# Side-chain swaps in a nanobody against a cyanophycin synthase-like protein

An isoleucine on a target loop sits where the nanobody's CDR2 and CDR3 binding loops meet, with an aspartate close by and strands bearing arginines alongside. The target is the cyanophycin synthase-like N-terminal domain-containing protein of Slackia heliotrinireducens.

Target sequence: MVEVSPDHAVIVVEGYIVRPERIIANVRVTHARFAITTPQLLEEVLKRYPRLMQHACINDVGPTFAAVADHTSLPHLLEHMVIEDQVAHHAEVGIPDELAEQGVTSGKFLGATRWTDRDALTARVEVSYLDDRAALRAFRDAIRCLNCILLA

Starting nanobody: QVQLQESGGGLEQAGDSLRLSCAASGLTLGRYVMGWFRQAPGKEREFVAYISSSGSNTYYTNSVKGRFTISRDNAKNTVYLQMNSLKPEDTAVYYCARLGAEDHSNSDWGYDYWGQGTQVTVSS

Co-folded model of the target and the binder:
């Protein structure tokens, strides 16, 4: 696996804001040629995130992420990777005690992504979370995955 | 002023029909996915239907399939929800919303403009 330095990254987090109901990641794609996903990128990502194609997603083509996954924005793919990591994590380790005591029994996660500046290639990725440390780890792991694939 | 405005709500009896309209001023709907949501008292807002920017693709929550039809008239900058065979469980405030351009979301978080809502009440 190729080690990726910040100066050579394809996607960079410029900051996180942690709110009670969501984490907001402000990200930048470093070159226009990486701004939109390809079937080749998706094939590699699915090796680590195979259930992405089962995600619901409201978009102009259909009600699933699968409908756009190979031609959507790179930050949008990041959103779904972070959601899937959280789903997998909480399926393994369960729901935080406070939420379990309140009757929460499923790890349903919400998300939204939008370009904030099309010329600068900056985007806002928002996801819900049950455990903020797990969610931030999910962001880090997904970004590392994307940078490793796209710089290889 | 930029806003979405729903209209056409009212009190109906079960089995009746009602047509909601969502008109925009100060913003364009024609290149955007548009959705209808509803919120019953004491419940979370839930997705009802959405329509693609061209109008060629529609999607409905299971409880309204076959009874509700979403449509749009991009020349009039308006979206509609035709509600047939109304049931008491359709009682809610109905909201129209515009999905943001370049925004792909699995939730109502992706909608950048919301109307104030119109009340639909269905008695048995």
């Amino acid at each position: 696996m190729v080690e990726v330095s910040p100066d050579h990254a394809v996607i960079v987090v410029e900051g996180y804001i942690v709110r009670p109901e969501r984490i907001i990641a402000n990200v930048r794609v470093t070159h226009a040629r990486f701004a939109i996903t390809t079937p080749q990128l998706l094939e590699e990502v699915l090796k680590r995130y195979p259930r992405l194609m089962q995600h619901a997603c409201i978009n102009d083509v259909g009600p699933t992420f699968a409908a756009v996954a190979d031609h959507t924005s790179l930050p949008h793919l990041l959103e779904h990777m972070v959601i899937e990591d959280q789903v997998a994590h909480h399926a393994e380790v369960g729901i935080p005690d406070e939420l379990a005591e309140q009757g929460v029994t499923s790890g349903k996660f919400l998300g939204a992504t939008r370009w904030t500046d099309r010329d600068a290639l900056t985007a806002r990725v928002e996801v819900s979370y049950l455990d903020d440390r797990a969610a931030l780890r999910a962001f880090r792991d997904a970004i590392r995955c994307l940078n490793c694939i796209l710089l290889a | 002023q930029v806003q979405l405005q729903e209209s056409g709500g009212g009190l109906e009896q079960a089995g009746d029909s009602l047509r909601l309209s969502c008109a925009a001023s100060g913003l364009t709907l024609g290149r955007y996915v548009m959705g209808w949501f509803r919120q019953a008292p004491g419940k979370e807002r839930e997705f009802v239907a959405y329509i693609s920017s061209s109008g060629s693709n529609t999607y409905y929550t299971n409880s309204v399939k076959g009874r509700f039809t979403i449509s749009r008239d991009n020349a009039k900058n308006t979206v509609y929800l035709q509600m047939n065979s109304l049931k008491p469980e359709d009682t809610a405030v109905y909201y129209c919303a515009r999905l943001g351009a370049e925004d792909h979301s699995n939730s109502d978080w992706g909608y950048d403009y919301w109307g104030q809502g119109t009340q639909v009440t269905v008695s048995s």

All structures and binding outcomes here are computed, not measured. Residues are numbered sequentially along each chain, not by an antibody scheme. Every swap is in the binder, and each trial is compared with the working design, the best so far.

1. Suppose Leu99Ala and Trp109Phe go in together: what happens to binding? Predicted binding decreases. In CDR3, Ala99 loses leucine's contact with target Ile58, while Phe109 keeps tryptophan's target neighbours, including Arg22, Leu110 and Val127. Both swaps shrink a hydrophobic side chain, and either could be responsible. Neither is kept.

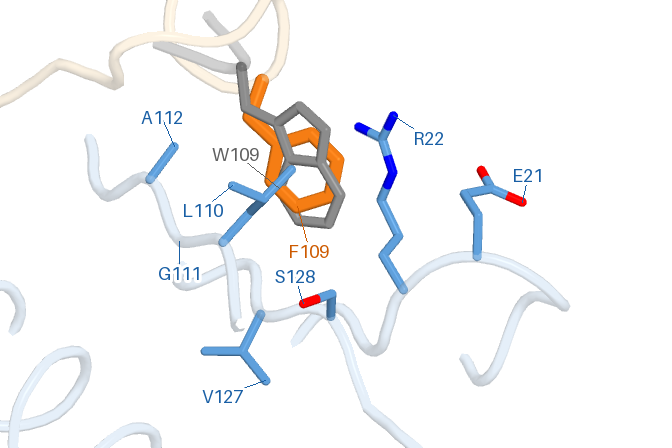
Trp109Phe, with the old side chain gray and the new one orange, among blue target residues including Arg22, Leu110 and Val127. These views use one predicted model apiece and draw its polar contacts as dashes; the description keeps to bonds found in a majority of the models.

2. How does Ser105Ile affect the thermodynamic favourability of binding? It goes down in the model. Ser105 in CDR3 hydrogen-bonds to the target backbone at Ile58 and Gly111 and touches Ala112. Isoleucine trades all this for contact with target Ala56, suggesting that the spot suits a small polar residue. Serine stays.

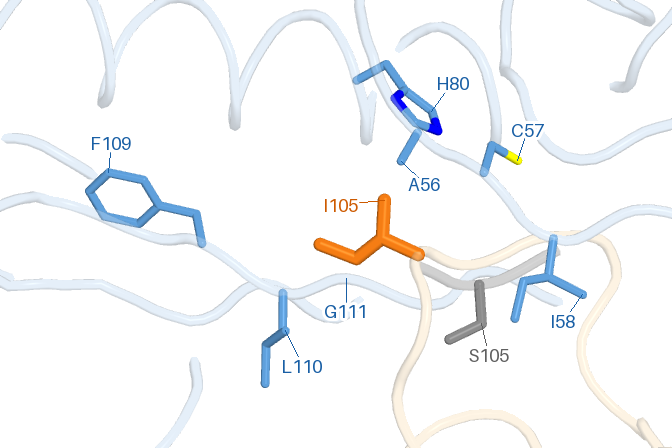
Ser105Ile near target Ala56, Ile58 and Gly111, with the old binder overlaid on the new pose.

3. Would Ser53Glu help or hurt the interaction? It is predicted to hurt badly. Ser53 in CDR2 hydrogen-bonds to target Asp60 through both backbone and side chain. The glutamate variant cannot be placed reliably, so repulsion between the acids is only a plausible explanation. The swap is dropped.

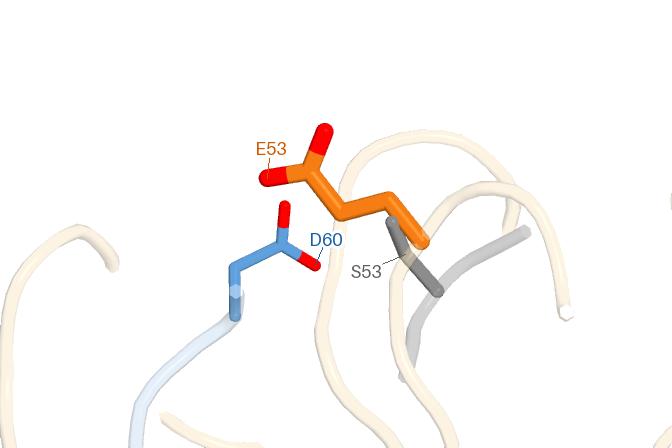
Ser53Glu beside target Asp60.

4. Is binding gained or reduced with Tyr111Phe? Gained, by prediction. Either ring at this CDR3 position rests against target Ile58. Elsewhere, binder Trp109 picks up target Ala112, and binder Tyr50 loses its hydrogen bond to target Gly62. Shedding the hydroxyl may suit a nonpolar neighbour, though the contacts do not settle the cause. Phe111 joins the working design.

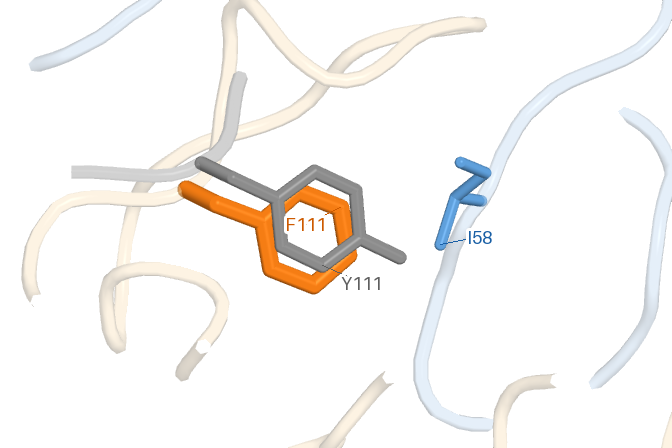
Tyr111Phe beside target Ile58.

5. If you tried His104Phe, what outcome would you anticipate? The model gives an improvement. Phenylalanine keeps this CDR3 residue's contact with target His76 and its backbone hydrogen bond with Thr113, and also reaches target Cys57 and Asn59. The larger, less polar ring probably fills the space between helix and loop better. Phe104 is carried forward.

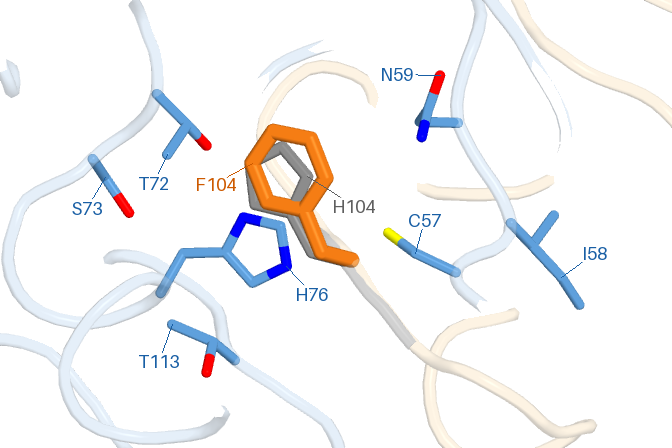
His104Phe among target Cys57, Asn59, His76 and Thr113.

6. What happens to binding when Asp112Trp is introduced? Computed binding decreases sharply. Neither residue at this CDR3 position makes lasting contact with the target. Binder Trp109 loses target Ala112, but that hardly explains so large a fall. An effect on the loop's shape or charge is possible. Asp112 stays.

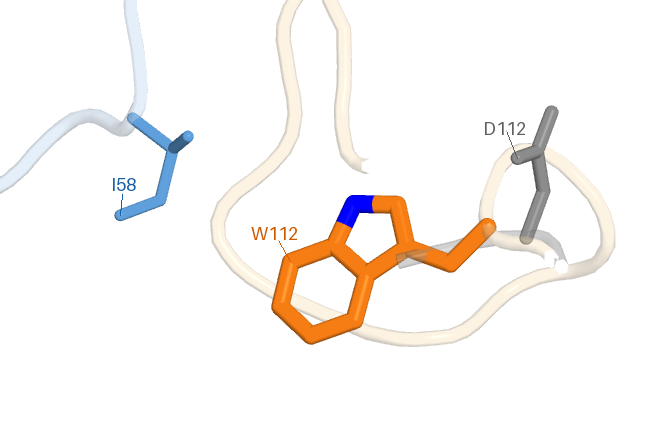
Asp112Trp and target Ile58, with the old binder overlaid on the new pose.

7. How is the favourability of binding affected by Glu102Leu? It is predicted to go down steeply. Leucine still touches target Trp115 but cannot form glutamate's salt bridge from CDR3 to target Arg118, and binder Phe104 slips off target Cys57. The lost charge pair is the likely cost, and Glu102 remains.

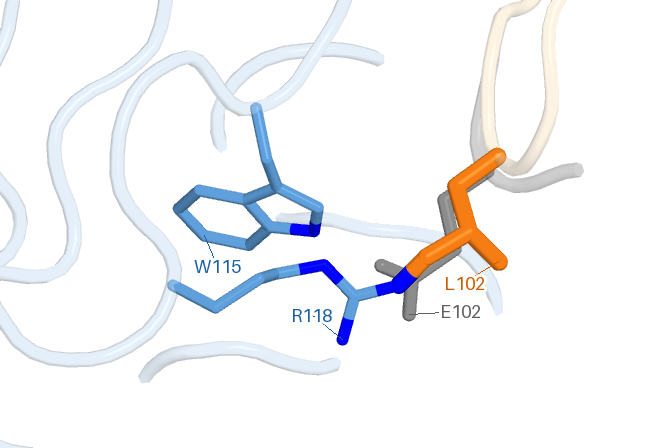
Glu102Leu beside target Trp115 and Arg118.

8. Would Val33Ile with Asn57Ile help or hurt? Neither, really, in the model. In CDR1, Ile33 keeps valine's contact with target Asp60 and adds Ile58 and Asn59. In CDR2, residue 57 only grazes that loop before and after. Binder Tyr59 and Phe104 lose some contact, so gains and losses may cancel. Neither swap is kept.

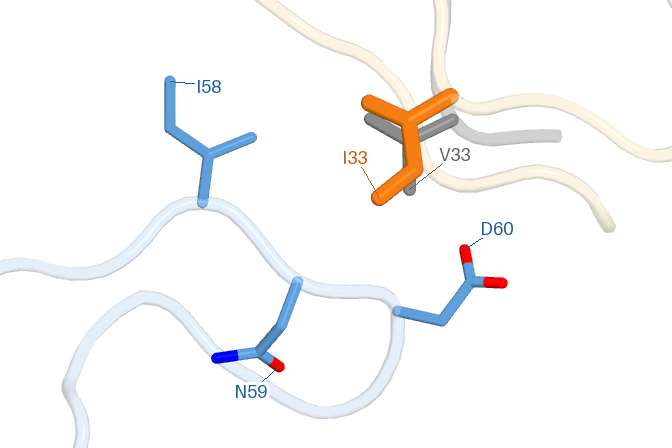
Val33Ile beside target Ile58, Asn59 and Asp60.

9. Is binding gained or reduced with Leu99Phe? Neither; predicted binding is about the same. The ring leans on target Ile58 as leucine does and finds no new partner, while binder contacts with target Trp115 and Cys57 lapse. The extra bulk seems merely tolerated, and the working design is unchanged.

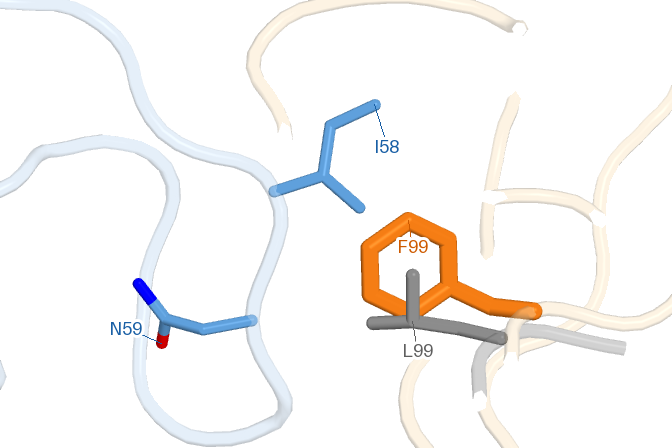
Leu99Phe beside target Ile58 and Asn59.

10. What would you anticipate from Leu99Met together with Gly100Tyr? An improvement is predicted. Methionine preserves the contact with target Ile58, and Tyr100, like glycine, has no settled target partner. Neighbouring binder Ala101 now meets target Asp60, hinting at an adjustment of CDR3. Neither swap can be credited alone, and both enter the working design.

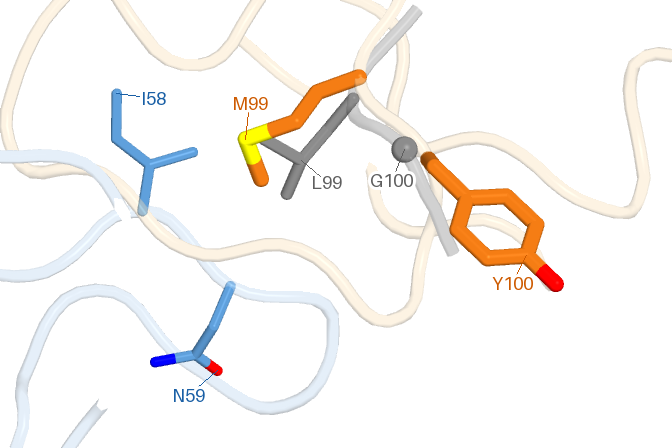
Leu99Met and Gly100Tyr with target Ile58 and Asn59.

11. Suppose Val33Asn is introduced: what happens to binding? Modelled binding decreases greatly. Asparagine replaces valine's packing against target Asp60 with a hydrogen bond, but the pose shifts. Binder Ser52 loses its contact with Asp60, and Ser53 its backbone bond to it, while binder Arg98 approaches the like-charged target Arg114. The new bond apparently comes at the expense of the surrounding network. Val33 stays.

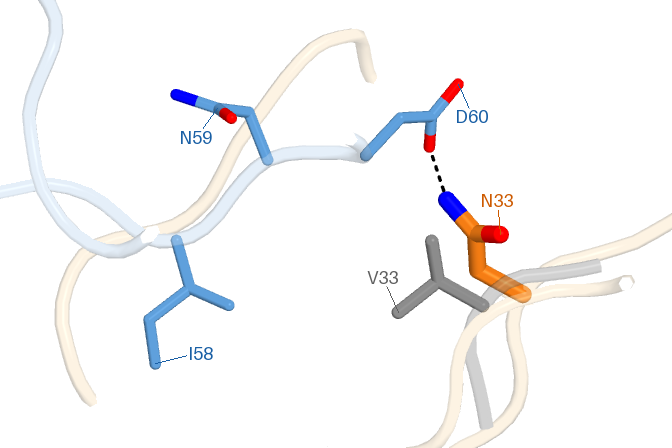
Val33Asn beside target Ile58, Asn59 and Asp60.

12. How does Phe104Asp affect the favourability of binding? It goes far down in the prediction. Aspartate hydrogen-bonds to target His76 but gives up the contacts with target Cys57 and Asn59 and the backbone bond with Thr113. A short, charged side chain probably fills this space poorly and is costly to bury. Phe104 remains.

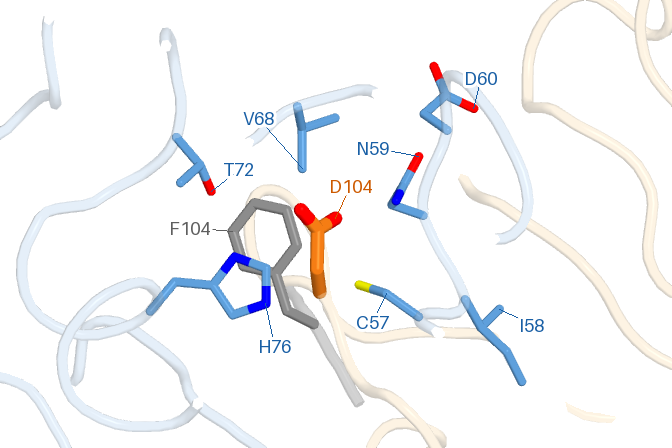
Phe104Asp among target Cys57, Asn59 and His76.

13. Would Phe104Trp help or hurt the interaction? Neither, really, as computed. Tryptophan retains target Cys57, His76 and Thr113, loses Asn59, reaches Ser73 and Trp115, and hydrogen-bonds to Thr72. There seems to be room for a larger ring, but wider contact brings no clear predicted benefit. The working design keeps phenylalanine.

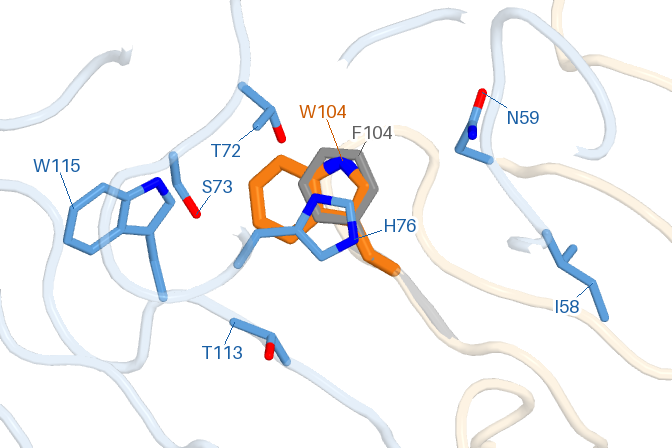
Phe104Trp among target Thr72, Ser73, His76, Thr113 and Trp115.

14. Is binding gained or reduced with Ser107Arg? Greatly reduced, the model says. Both side chains lie against target Leu110 from CDR3, so the contacts leave the result unexplained. A long, charged residue may be hard to accommodate beside that leucine. Ser107 stays.

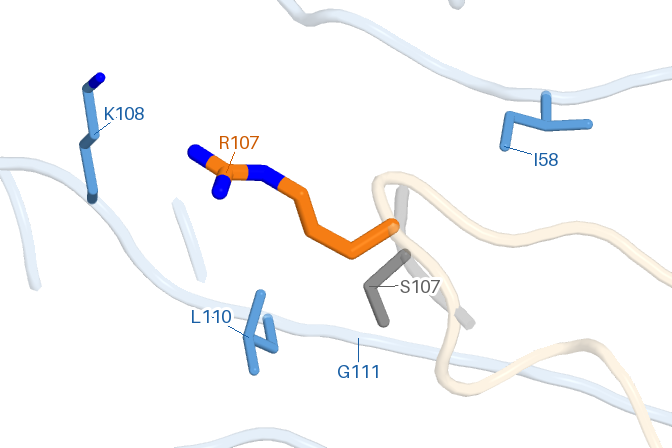
Ser107Arg near target Lys108, Leu110 and Gly111.

15. If you tried Ala101Val, what would you anticipate for binding? Essentially no change is predicted. Valine touches target Asp60 just as alanine does, and its added carbons presumably have little to offer an acidic neighbour. Alanine is retained.

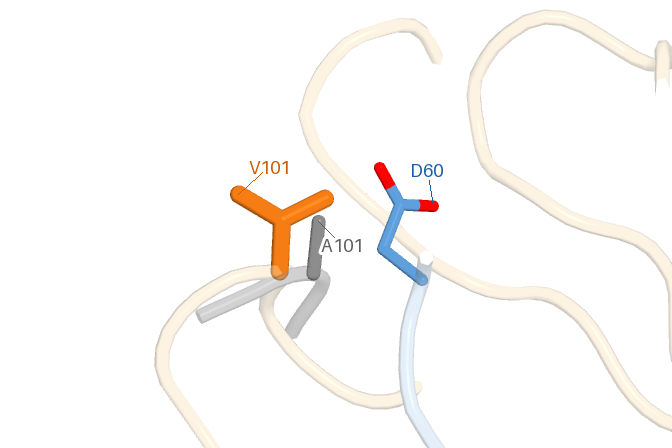
Ala101Val beside target Asp60.

16. What happens to binding when Tyr50Leu and Phe104Asp go in together? Predicted binding decreases sharply. In CDR2, Leu50 keeps target Ile58 but loses tyrosine's contact with Pro63 and hydrogen bond to Gly62. Binder Asp104 bonds to target His76 but loses Asn59 and sits near the like-charged Glu79. Phe104Asp alone already causes a large predicted fall, so the effect of Tyr50Leu is unclear. Both are dropped.

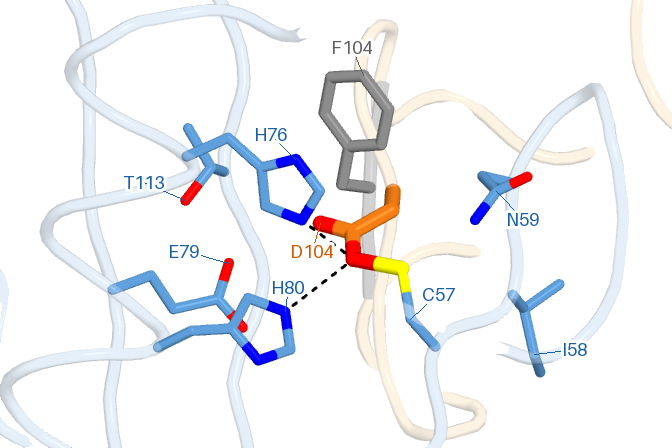
Phe104Asp among target Cys57, His76, Glu79 and Thr113.

The best design overall is the one from trial 10, carrying Leu99Met, Gly100Tyr, His104Phe and Tyr111Phe. It is predicted to bind far better than the starting nanobody, and its interface is modelled with confidence.

Final nanobody: QVQLQESGGGLEQAGDSLRLSCAASGLTLGRYVMGWFRQAPGKEREFVAYISSSGSNTYYTNSVKGRFTISRDNAKNTVYLQMNSLKPEDTAVYYCARMYAEDFSNSDWGFDYWGQGTQVTVSS

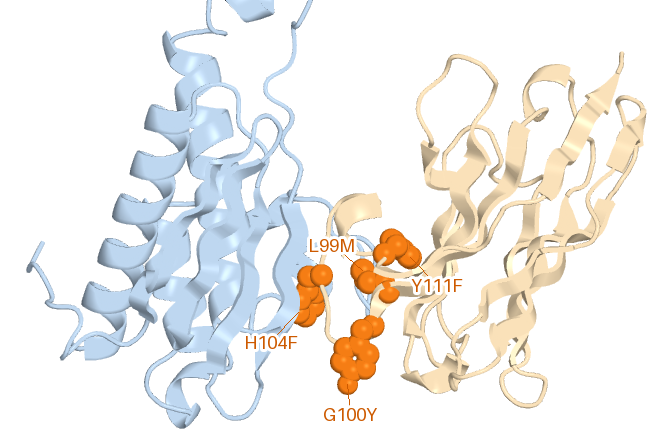
The final complex, with the target pale blue, the binder pale orange and the side chains that differ from the start as orange spheres.

What does this target want from a binder? The predictions favour nonpolar side chains around target Ile58: phenylalanine at binder position 111 and a sizeable hydrophobic residue at 99, with Met99 plus Tyr100 the best combination tried. At binder position 104, beside target His76, they favour a hydrophobic aromatic ring, with phenylalanine and tryptophan about equal. Binder Tyr50 and Trp109 supply further modelled packing, though neither is tested alone.

Around that packing, the predictions favour keeping the polar contacts: binder Ser53 with target Asp60, binder Ser105 with the target backbone, and binder Glu102 with target Arg118. They also favour a nonpolar residue at binder position 33, even though it faces an acid. On the binder, they argue against an acid at 53 or 104, a bulky hydrophobe at 105, arginine at 107, tryptophan in place of Asp112, and removing the charge at 102.